The binder covers a largely hydrophobic strip along a helical segment of its target, a MerR family transcriptional regulator from Actinomycetes. The strip begins around a short loop and continues down a leucine-rich helix bordered by charged side chains. All structures and outcomes here come from computation, and no binding has been measured.

Target sequence: MTTVYALAVPARLSLDRFARQANLHPVMVRRYVALGLLDCSRDAAGELWFSPAAVRRVARVQRLHTDLSLNYTAIGLVMDLLDRVDELESALRRSQARGHEPADPEVPGSAA

Starting minibinder, 79 residues: MSREREERRERSEAILETMEDLRRRLVRLYEDQQRQREERGADQARANIMFARLIRRIMERLDRIGERLLRLMEEEEEQ

A model of the two together, with the target as the first chain:
Amino acid sequence: MTTVYALAVPARLSLDRFARQANLHPVMVRRYVALGLLDCSRDAAGELWFSPAAVRRVARVQRLHTDLSLNYTAIGLVMDLLDRVDELESALRRSQARGHEPADPEVPGSAA
Amino acid sequence: MSREREERRERSEAILETMEDLRRRLVRLYEDQQRQREERGADQARANIMFARLIRRIMERLDRIGERLLRLMEEEEEQ
């Protein structure tokens, strides 16, 4: 007996389930969406669906709001800036380390 | 002959420009928050310190990116 169920959980949460997982009132979830702090999708019936990964983004918004007393506009800017810095750091790491992982040389003098 | 070298330099320069834009946006964000907190009173002192620390940490990350990138660009020129 080696049959294994692959528990492929859909990568989307309903509003109520997301609110519970994020420990955030559903009214505030809708507010975060309206403020652009949280992305969601809407199906044909008008239901909202959320990524489980966004639970961590909600926690960050809450910490910035409570611990740093930032208004939500400022929080959005901080979150965007942090994302962009992360992207730049990743791009730089790939540039510094990838000289020989891809097939092309990274060292300028190696093109012969 | 080496279009790849020129393209890498152009990407590096674009990254530097992006970093400076982010730096200016961080300063503006900090200044805007200071104005709002002055309007709300002194109860925000601890939050101001924590926010300034956040901004400084982000600025330090940008500084490290810039230093590494400029060194890489200088090494390509010295080759």
């Amino acid at each position: 007996m080696t049959t294994v169920y692959a528990l492929a959980v859909p990568a989307r949460l309903s509003l109520d389930r997301f609110a519970r997982q994020a420990n955030l009132h559903p009214v505030m979830v809708r507010r975060y969406v309206a403020l652009g702090l949280l992305d969601c999708s809407r199906d044909a019936a008008g239901e909202l669906w959320f990524s489980p990964a966004a639970v961590r983004r909600v926690a960050r918004v809450q910490r910035l709001h409570t611990d740093l007393s930032l208004n939500y506009t400022a929080i959005g800017l901080v979150m965007d800036l942090l994302d962009r810095v992360d992207e730049l750091e990743s791009a730089l790491r790939r540039s510094q380390a990838r000289g020989h992982e891809p097939a092309d040389p990274e060292v300028p003098g190696s093109a012969a | 002959m080496s279009r790849e070298r020129e393209e890498r330099r152009e990407r590096s320069e674009a990254i530097l420009e992006t970093m400076e834009d982010l730096r200016r946006r961080l300063v503006r964000l900090y200044e805007d928050q200071q104005r709002q907190r002055e309007e709300r009173g002194a109860d925000q002192a601890r939050a101001n310190i924590m926010f300034a620390r956040l901004i400084r940490r982000i600025m330090e990350r940008l500084d490290r990116i810039g230093e590494r990138l400029l060194r890489l660009m200088e090494e390509e020129e010295e080759q």

Two binder helices lie along this strip. The first runs from target Leu88 past Leu81 to the loop formed by Ser69, Leu70 and Asn71. The second returns from target Leu68 past Val85 to Gln96. Mutations are always in the binder, and each mutant is compared with its parent, the best design up to that point.

## Mutant 1: Q33K+A47L

Binder Gln33, in the first helix, rests on target Leu70, while Ala47, in the second, sits against target Leu68. The mutant scores below the starting design, which remains the parent. Lys33 still reaches Leu70, but Leu47 only grazes target residues 67 to 69. Binder Leu54 gains contact with target Val78, yet the hydrogen bonds from Gln36, Arg37 and Gln44 to the region of the target's loop disappear. Either the added charge or the added bulk may unsettle this end.

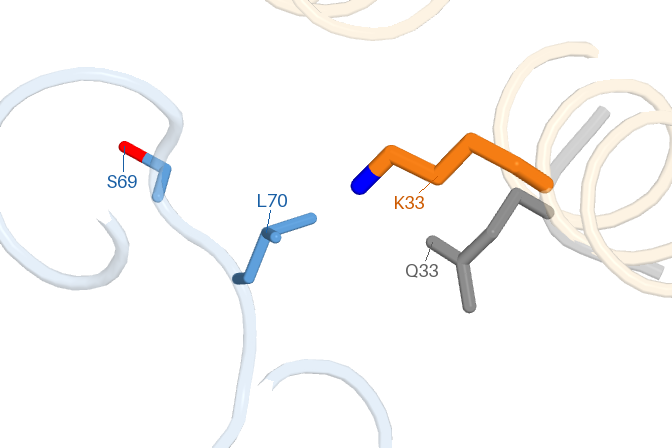
Q33K beside target Ser69 and Leu70, with the old binder laid onto the new pose, the old side chain gray, the new one orange and target residues blue. In every panel, a dashed line is a polar contact in that particular model; the text follows the consensus of the predictions, so the two can differ.

## Mutant 2: R8E+I15E

Both sites lie early in the first helix, where Arg8 has no lasting target contact and Ile15 lies against target Leu88. Computed binding goes up, and this mutant becomes the parent. Glu8 likewise has no regular partner, Glu15 keeps the Leu88 contact, and binder Leu22 now also meets target Val85. A more negative helix may sit more comfortably near target Arg98, although neither mutation can be credited alone.

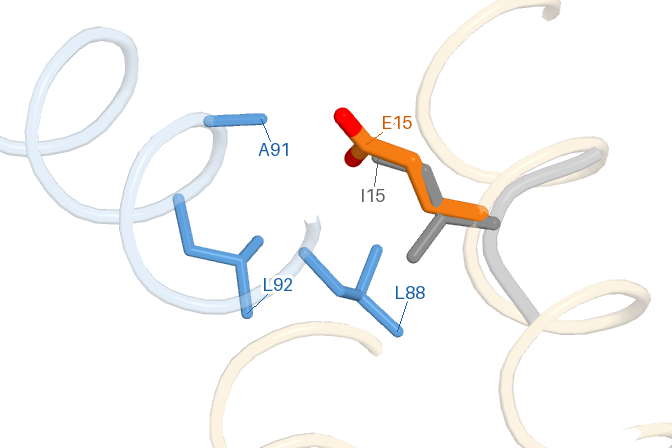
I15E with target Leu88, Ala91 and Leu92.

## Mutant 3: R11Y+R68I

Binder Arg11 lies near the like charge of target Arg98, and binder Arg68, in the second helix, leans on target Gln96. Replacing both scores below the parent. Tyr11 only brushes target Ala91, Ile68 hardly reaches Gln96, and binder Leu22 loses target Leu81. Any relief of charge repulsion is apparently outweighed, perhaps by the looser packing.

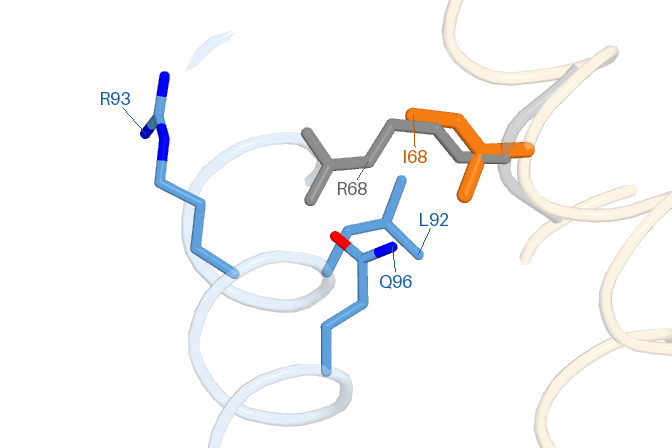
R68I with target Leu92, Arg93 and Gln96.

## Mutant 4: A47D+L54R

Ala47 and Leu54 of the second helix both press against target Leu68. With these mutations computed binding goes down sharply. The complex can no longer be modelled reliably, so new contacts cannot be assigned. The likely cost is putting charges, which prefer water, into a hydrophobic patch.

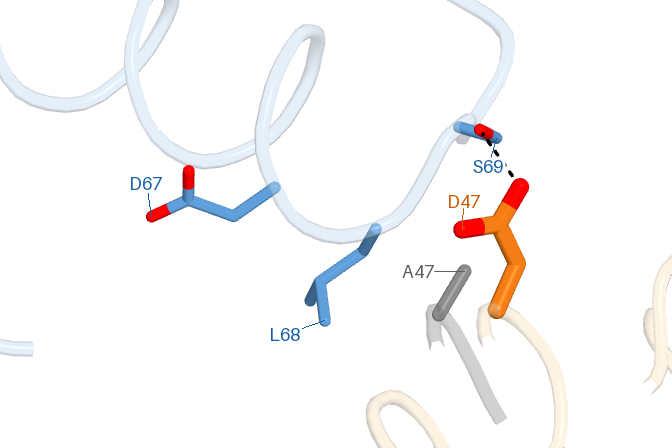
A47D near target Asp67, Leu68 and Ser69.

## Mutant 5: M19L+R37D

In the first helix, Met19 skims target Leu88 and Arg37 hydrogen-bonds to the backbone of target Leu68. This pair scores far below the parent and yields no dependable binding arrangement. Aspartate is short and cannot donate a hydrogen bond to a backbone carbonyl as arginine can, which is a plausible cause, though M19L may contribute.

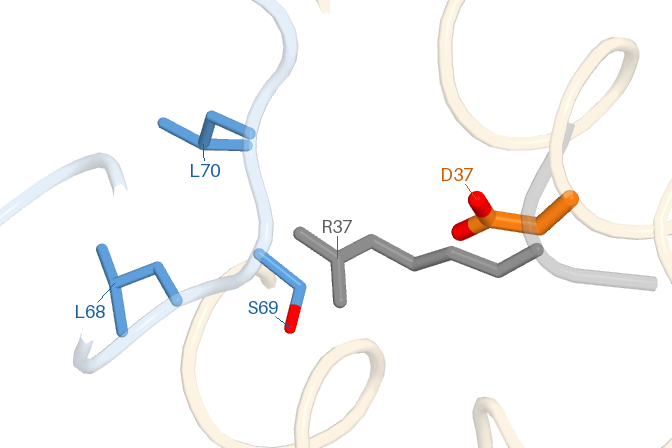
R37D near target Leu68, Ser69 and Leu70.

## Mutant 6: R37I

Here only binder Arg37, the partner of the target's Leu68 backbone, is changed. Computed binding goes down, and the parent is kept. Ile37 makes no persistent target contact, suggesting that hydrophobic bulk cannot stand in for a long hydrogen-bond donor here.

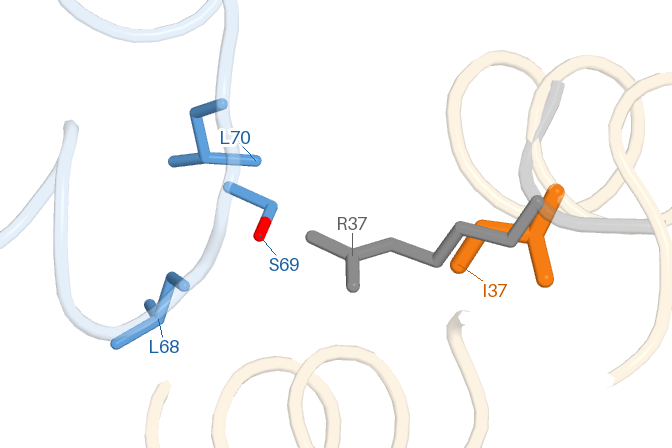
R37I with target Leu68, Ser69 and Leu70.

## Mutant 7: Q44R+L62F

Gln44, in the binder's connecting loop, now only just reaches target Ser69, and Leu62, in the second helix, lightly touches target Val85. The result is a score far below the parent's. Arg44 remains marginal, while Phe62 settles onto Val85 and binder Leu22 loses its contact with that residue. The ring may crowd out Leu22, although its effect is not separated from that of Q44R.

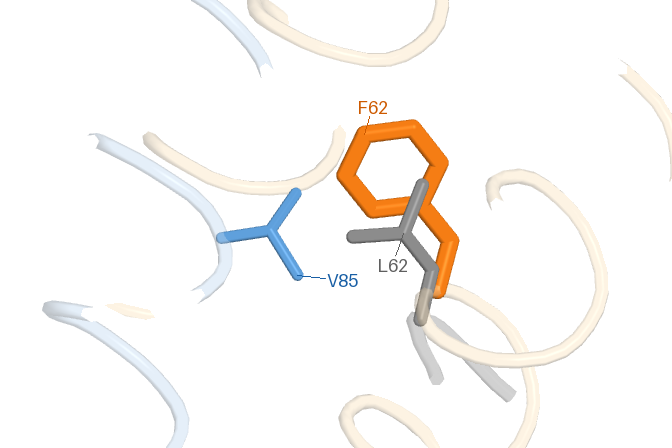
L62F with target Val85.

## Mutant 8: E15Y+L22W

Binder Glu15 lies on target Leu88, and Leu22, midway along the first helix, nestles among target Leu81, Arg84 and Val85. Computed binding goes down by a large margin. Both aromatic residues keep the same partners, but binder Arg25 no longer packs against target Leu81, and Leu29 loses target Val78. The larger rings may prop the helix away from the surface.

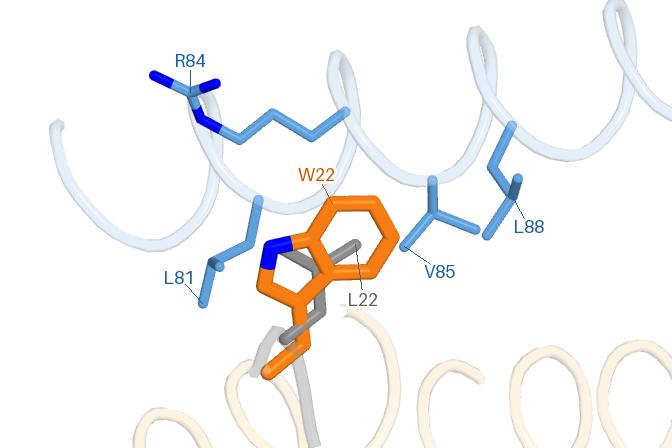
L22W among target Leu81, Arg84, Val85 and Leu88.

## Mutant 9: R37T

Threonine replaces the binder arginine that bonds to the backbone of target Leu68. This mutant scores below the parent. Thr37 finds no stable partner on the target. Its hydroxyl can donate a hydrogen bond but probably falls short, so reach seems to matter as well as polarity.

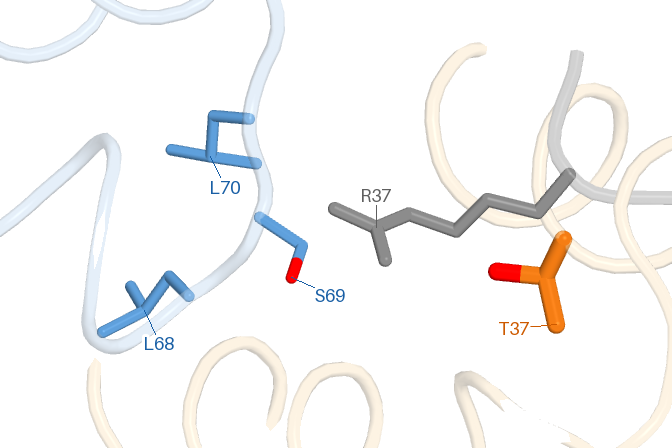
R37T with target Leu68, Ser69 and Leu70.

## Mutant 10: L26A

Leu26, in the first helix, covers part of target Leu81. Trimming it to alanine sends computed binding down. Ala26 scarcely meets Leu81, and neighbouring Arg25 also stops packing there. A methyl group appears too small to bury this part of the strip.

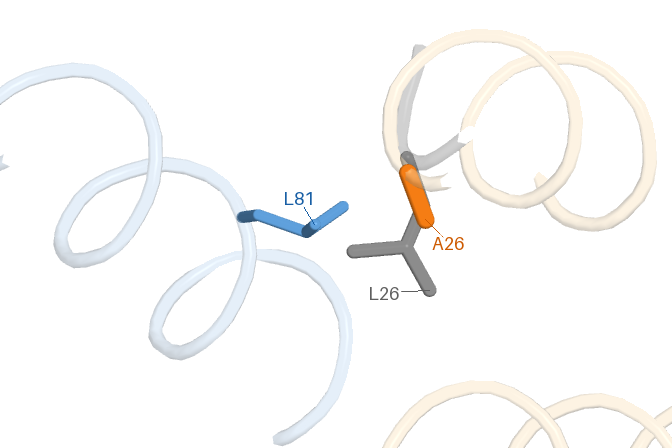
L26A with target Leu81.

## Mutant 11: Q36L+F51L

Binder Gln36 hydrogen-bonds to target Asn71, and Phe51, in the second helix, spans target Leu68 and Leu70. The double mutant scores below the parent. Leu36 cannot form the hydrogen bond and only skims Asn71, while Leu51 keeps Leu68 but gives up Leu70. Either loss could account for the decline.

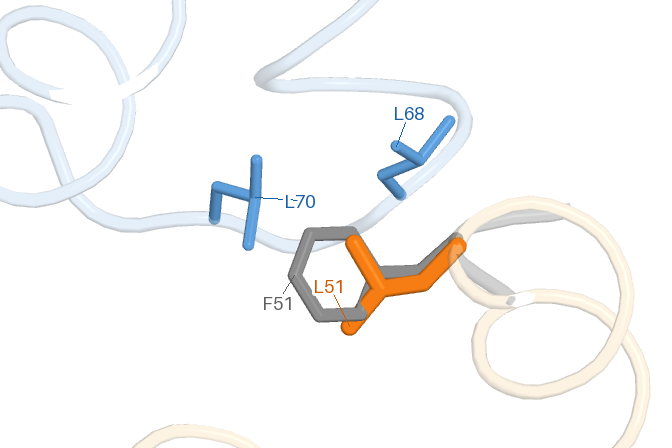
F51L with target Leu68 and Leu70.

## Mutant 12: L22M

This mutation exchanges one hydrophobic residue for another at binder position 22, which contacts target Leu81, Arg84 and Val85. Computed binding goes down steeply. Met22 retains those partners, and the only contact lost is between binder Leu29 and target Val78, which hardly explains so large a drop. As with tryptophan, the helix may seat less well without leucine's compact, branched shape.

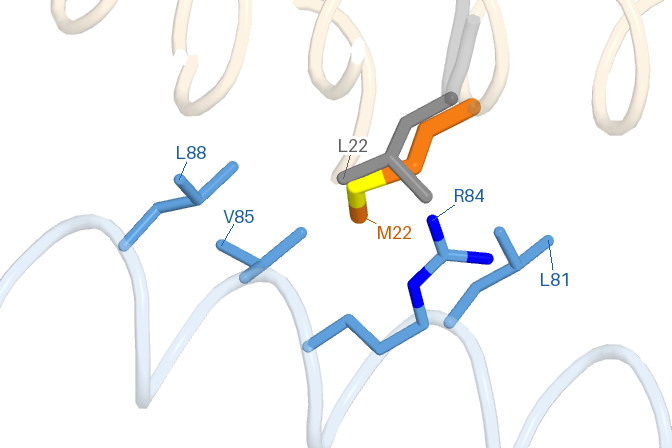
L22M among target Leu81, Arg84, Val85 and Leu88.

## Mutant 13: L29V+Q33I

Binder Leu29 fits among target Ala74, Leu77 and Val78, and Gln33, one turn along, rests on target Leu70. The mutant scores below the parent. Val29 trades its site for target Leu81, while Ile33 touches Leu70 and Ala74. Binder Arg37 gains a hydrogen bond to the target's Ser69 backbone, Phe51 shifts from target Leu68 to Val78, and Leu22 loses Leu81. Shortening residue 29 may force this less favorable repacking, though Q33I could share in it.

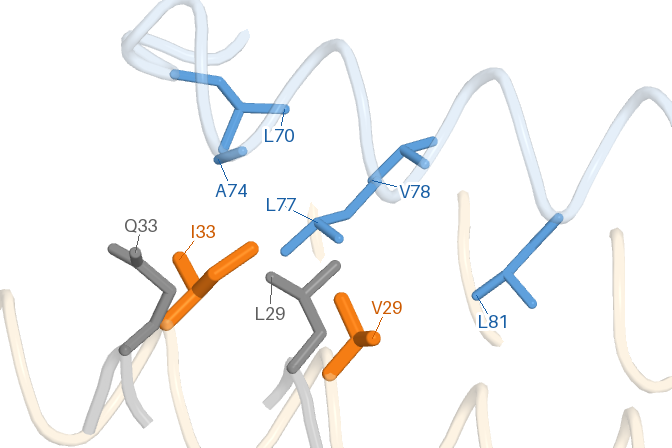
L29V and Q33I with target Leu70, Ala74, Leu77, Val78 and Leu81.

## Mutant 14: F51T+L69M

In the second helix, Phe51 bridges target Leu68 and Leu70, and binder Leu69 lies against target Leu92. Computed binding goes far down, and the model cannot place the binder with confidence. A small polar threonine probably leaves the leucines under Phe51 poorly covered, but L69M may also play a part.

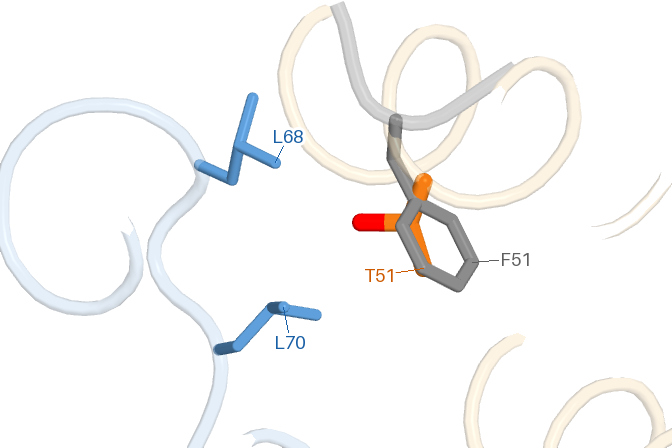
F51T near target Leu68 and Leu70.

## Mutant 15: S12L

Ser12, early in the first helix, has no consistent contact with the target. The leucine version scores above the parent and replaces it. Leu12 has no consistent contact either, and binder Arg25 stops packing against target Leu81, so the contacts do not explain the gain. Leucine favors helices more than serine does and may steady this end of the binder.

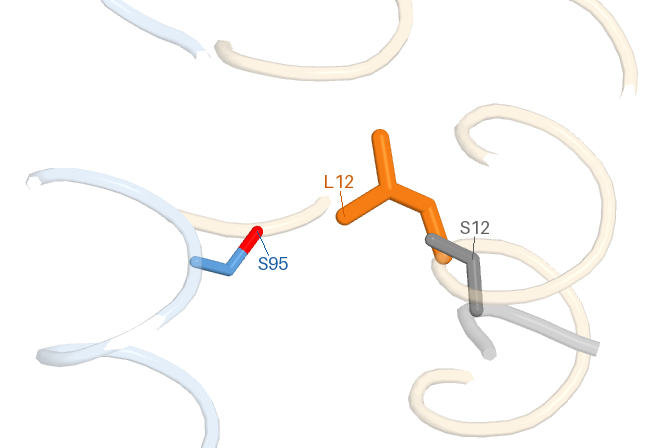
S12L with target Ser95.

## Mutant 16: Q33V+R68G

Binder Gln33 touches target Leu70, while binder Arg68 lies on target Leu92 and hydrogen-bonds to Gln96. Computed binding goes up, and both mutations are kept. Val33 stays on Leu70, whereas Gly68 only brushes Leu92. Binder Glu8 now forms a salt bridge with target Arg98, Arg25 regains Leu81, and Leu72 meets target Ser95. Valine may suit the hydrophobic Leu70, and removing the side chain at binder position 68 may let the helix ends settle. Neither mutation is tested alone.

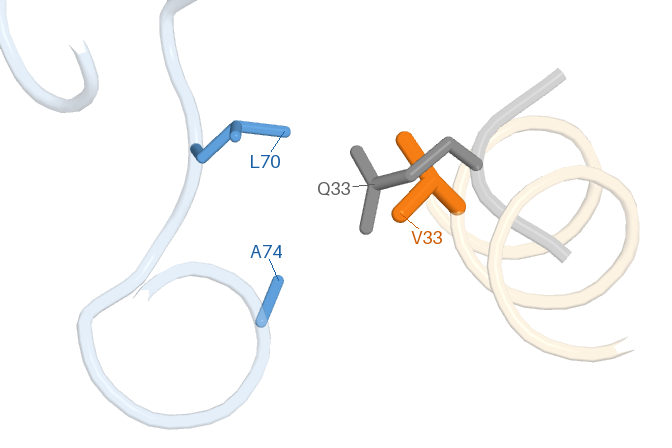
Q33V with target Leu70 and Ala74.

## The resulting design

The best design overall is mutant 16, which carries R8E+S12L+I15E+Q33V+R68G. It scores far above the starting binder, and its interface is modelled with confidence.

Final sequence: MSREREEERERLEAELETMEDLRRRLVRLYEDVQRQREERGADQARANIMFARLIRRIMERLDRIGEGLLRLMEEEEEQ

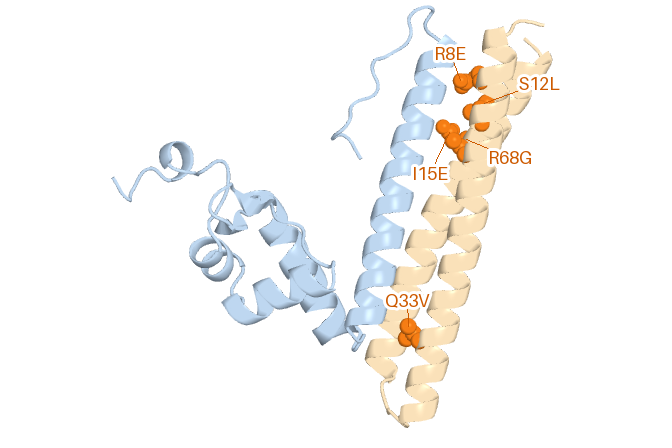
The whole final complex, with the target pale blue, the binder pale orange and the side chains that differ from the start as orange spheres.

## What the predictions favor

The predictions favor close-fitting hydrophobic side chains along the target's strip. Single mutations support leucine at binder positions 22 and 26, both near target Leu81. Paired mutations suggest keeping binder Leu29 against target Ala74, Leu77 and Val78, and Ala47, Phe51 and Leu54 around target Leu68, with Phe51 also covering Leu70.

Among polar contacts, the clearest preference is for binder Arg37, long enough to reach the backbone of target Leu68. The final model also pairs binder Arg25 with target Asp80, Arg61 with Asp86 and Glu89, and Glu8 with Arg98, although these salt bridges are not tested individually. Gains come mainly from the margins: leucine at binder position 12, glutamates at 8 and 15 together, and valine at 33 together with glycine at 68.

The changes to avoid are shortening binder residues 26 or 37 and swapping Leu22 even for methionine. On the evidence of pairs, charged or small polar side chains in the patch around target Leu68, and large rings at binder positions 22 or 62, are also poor choices.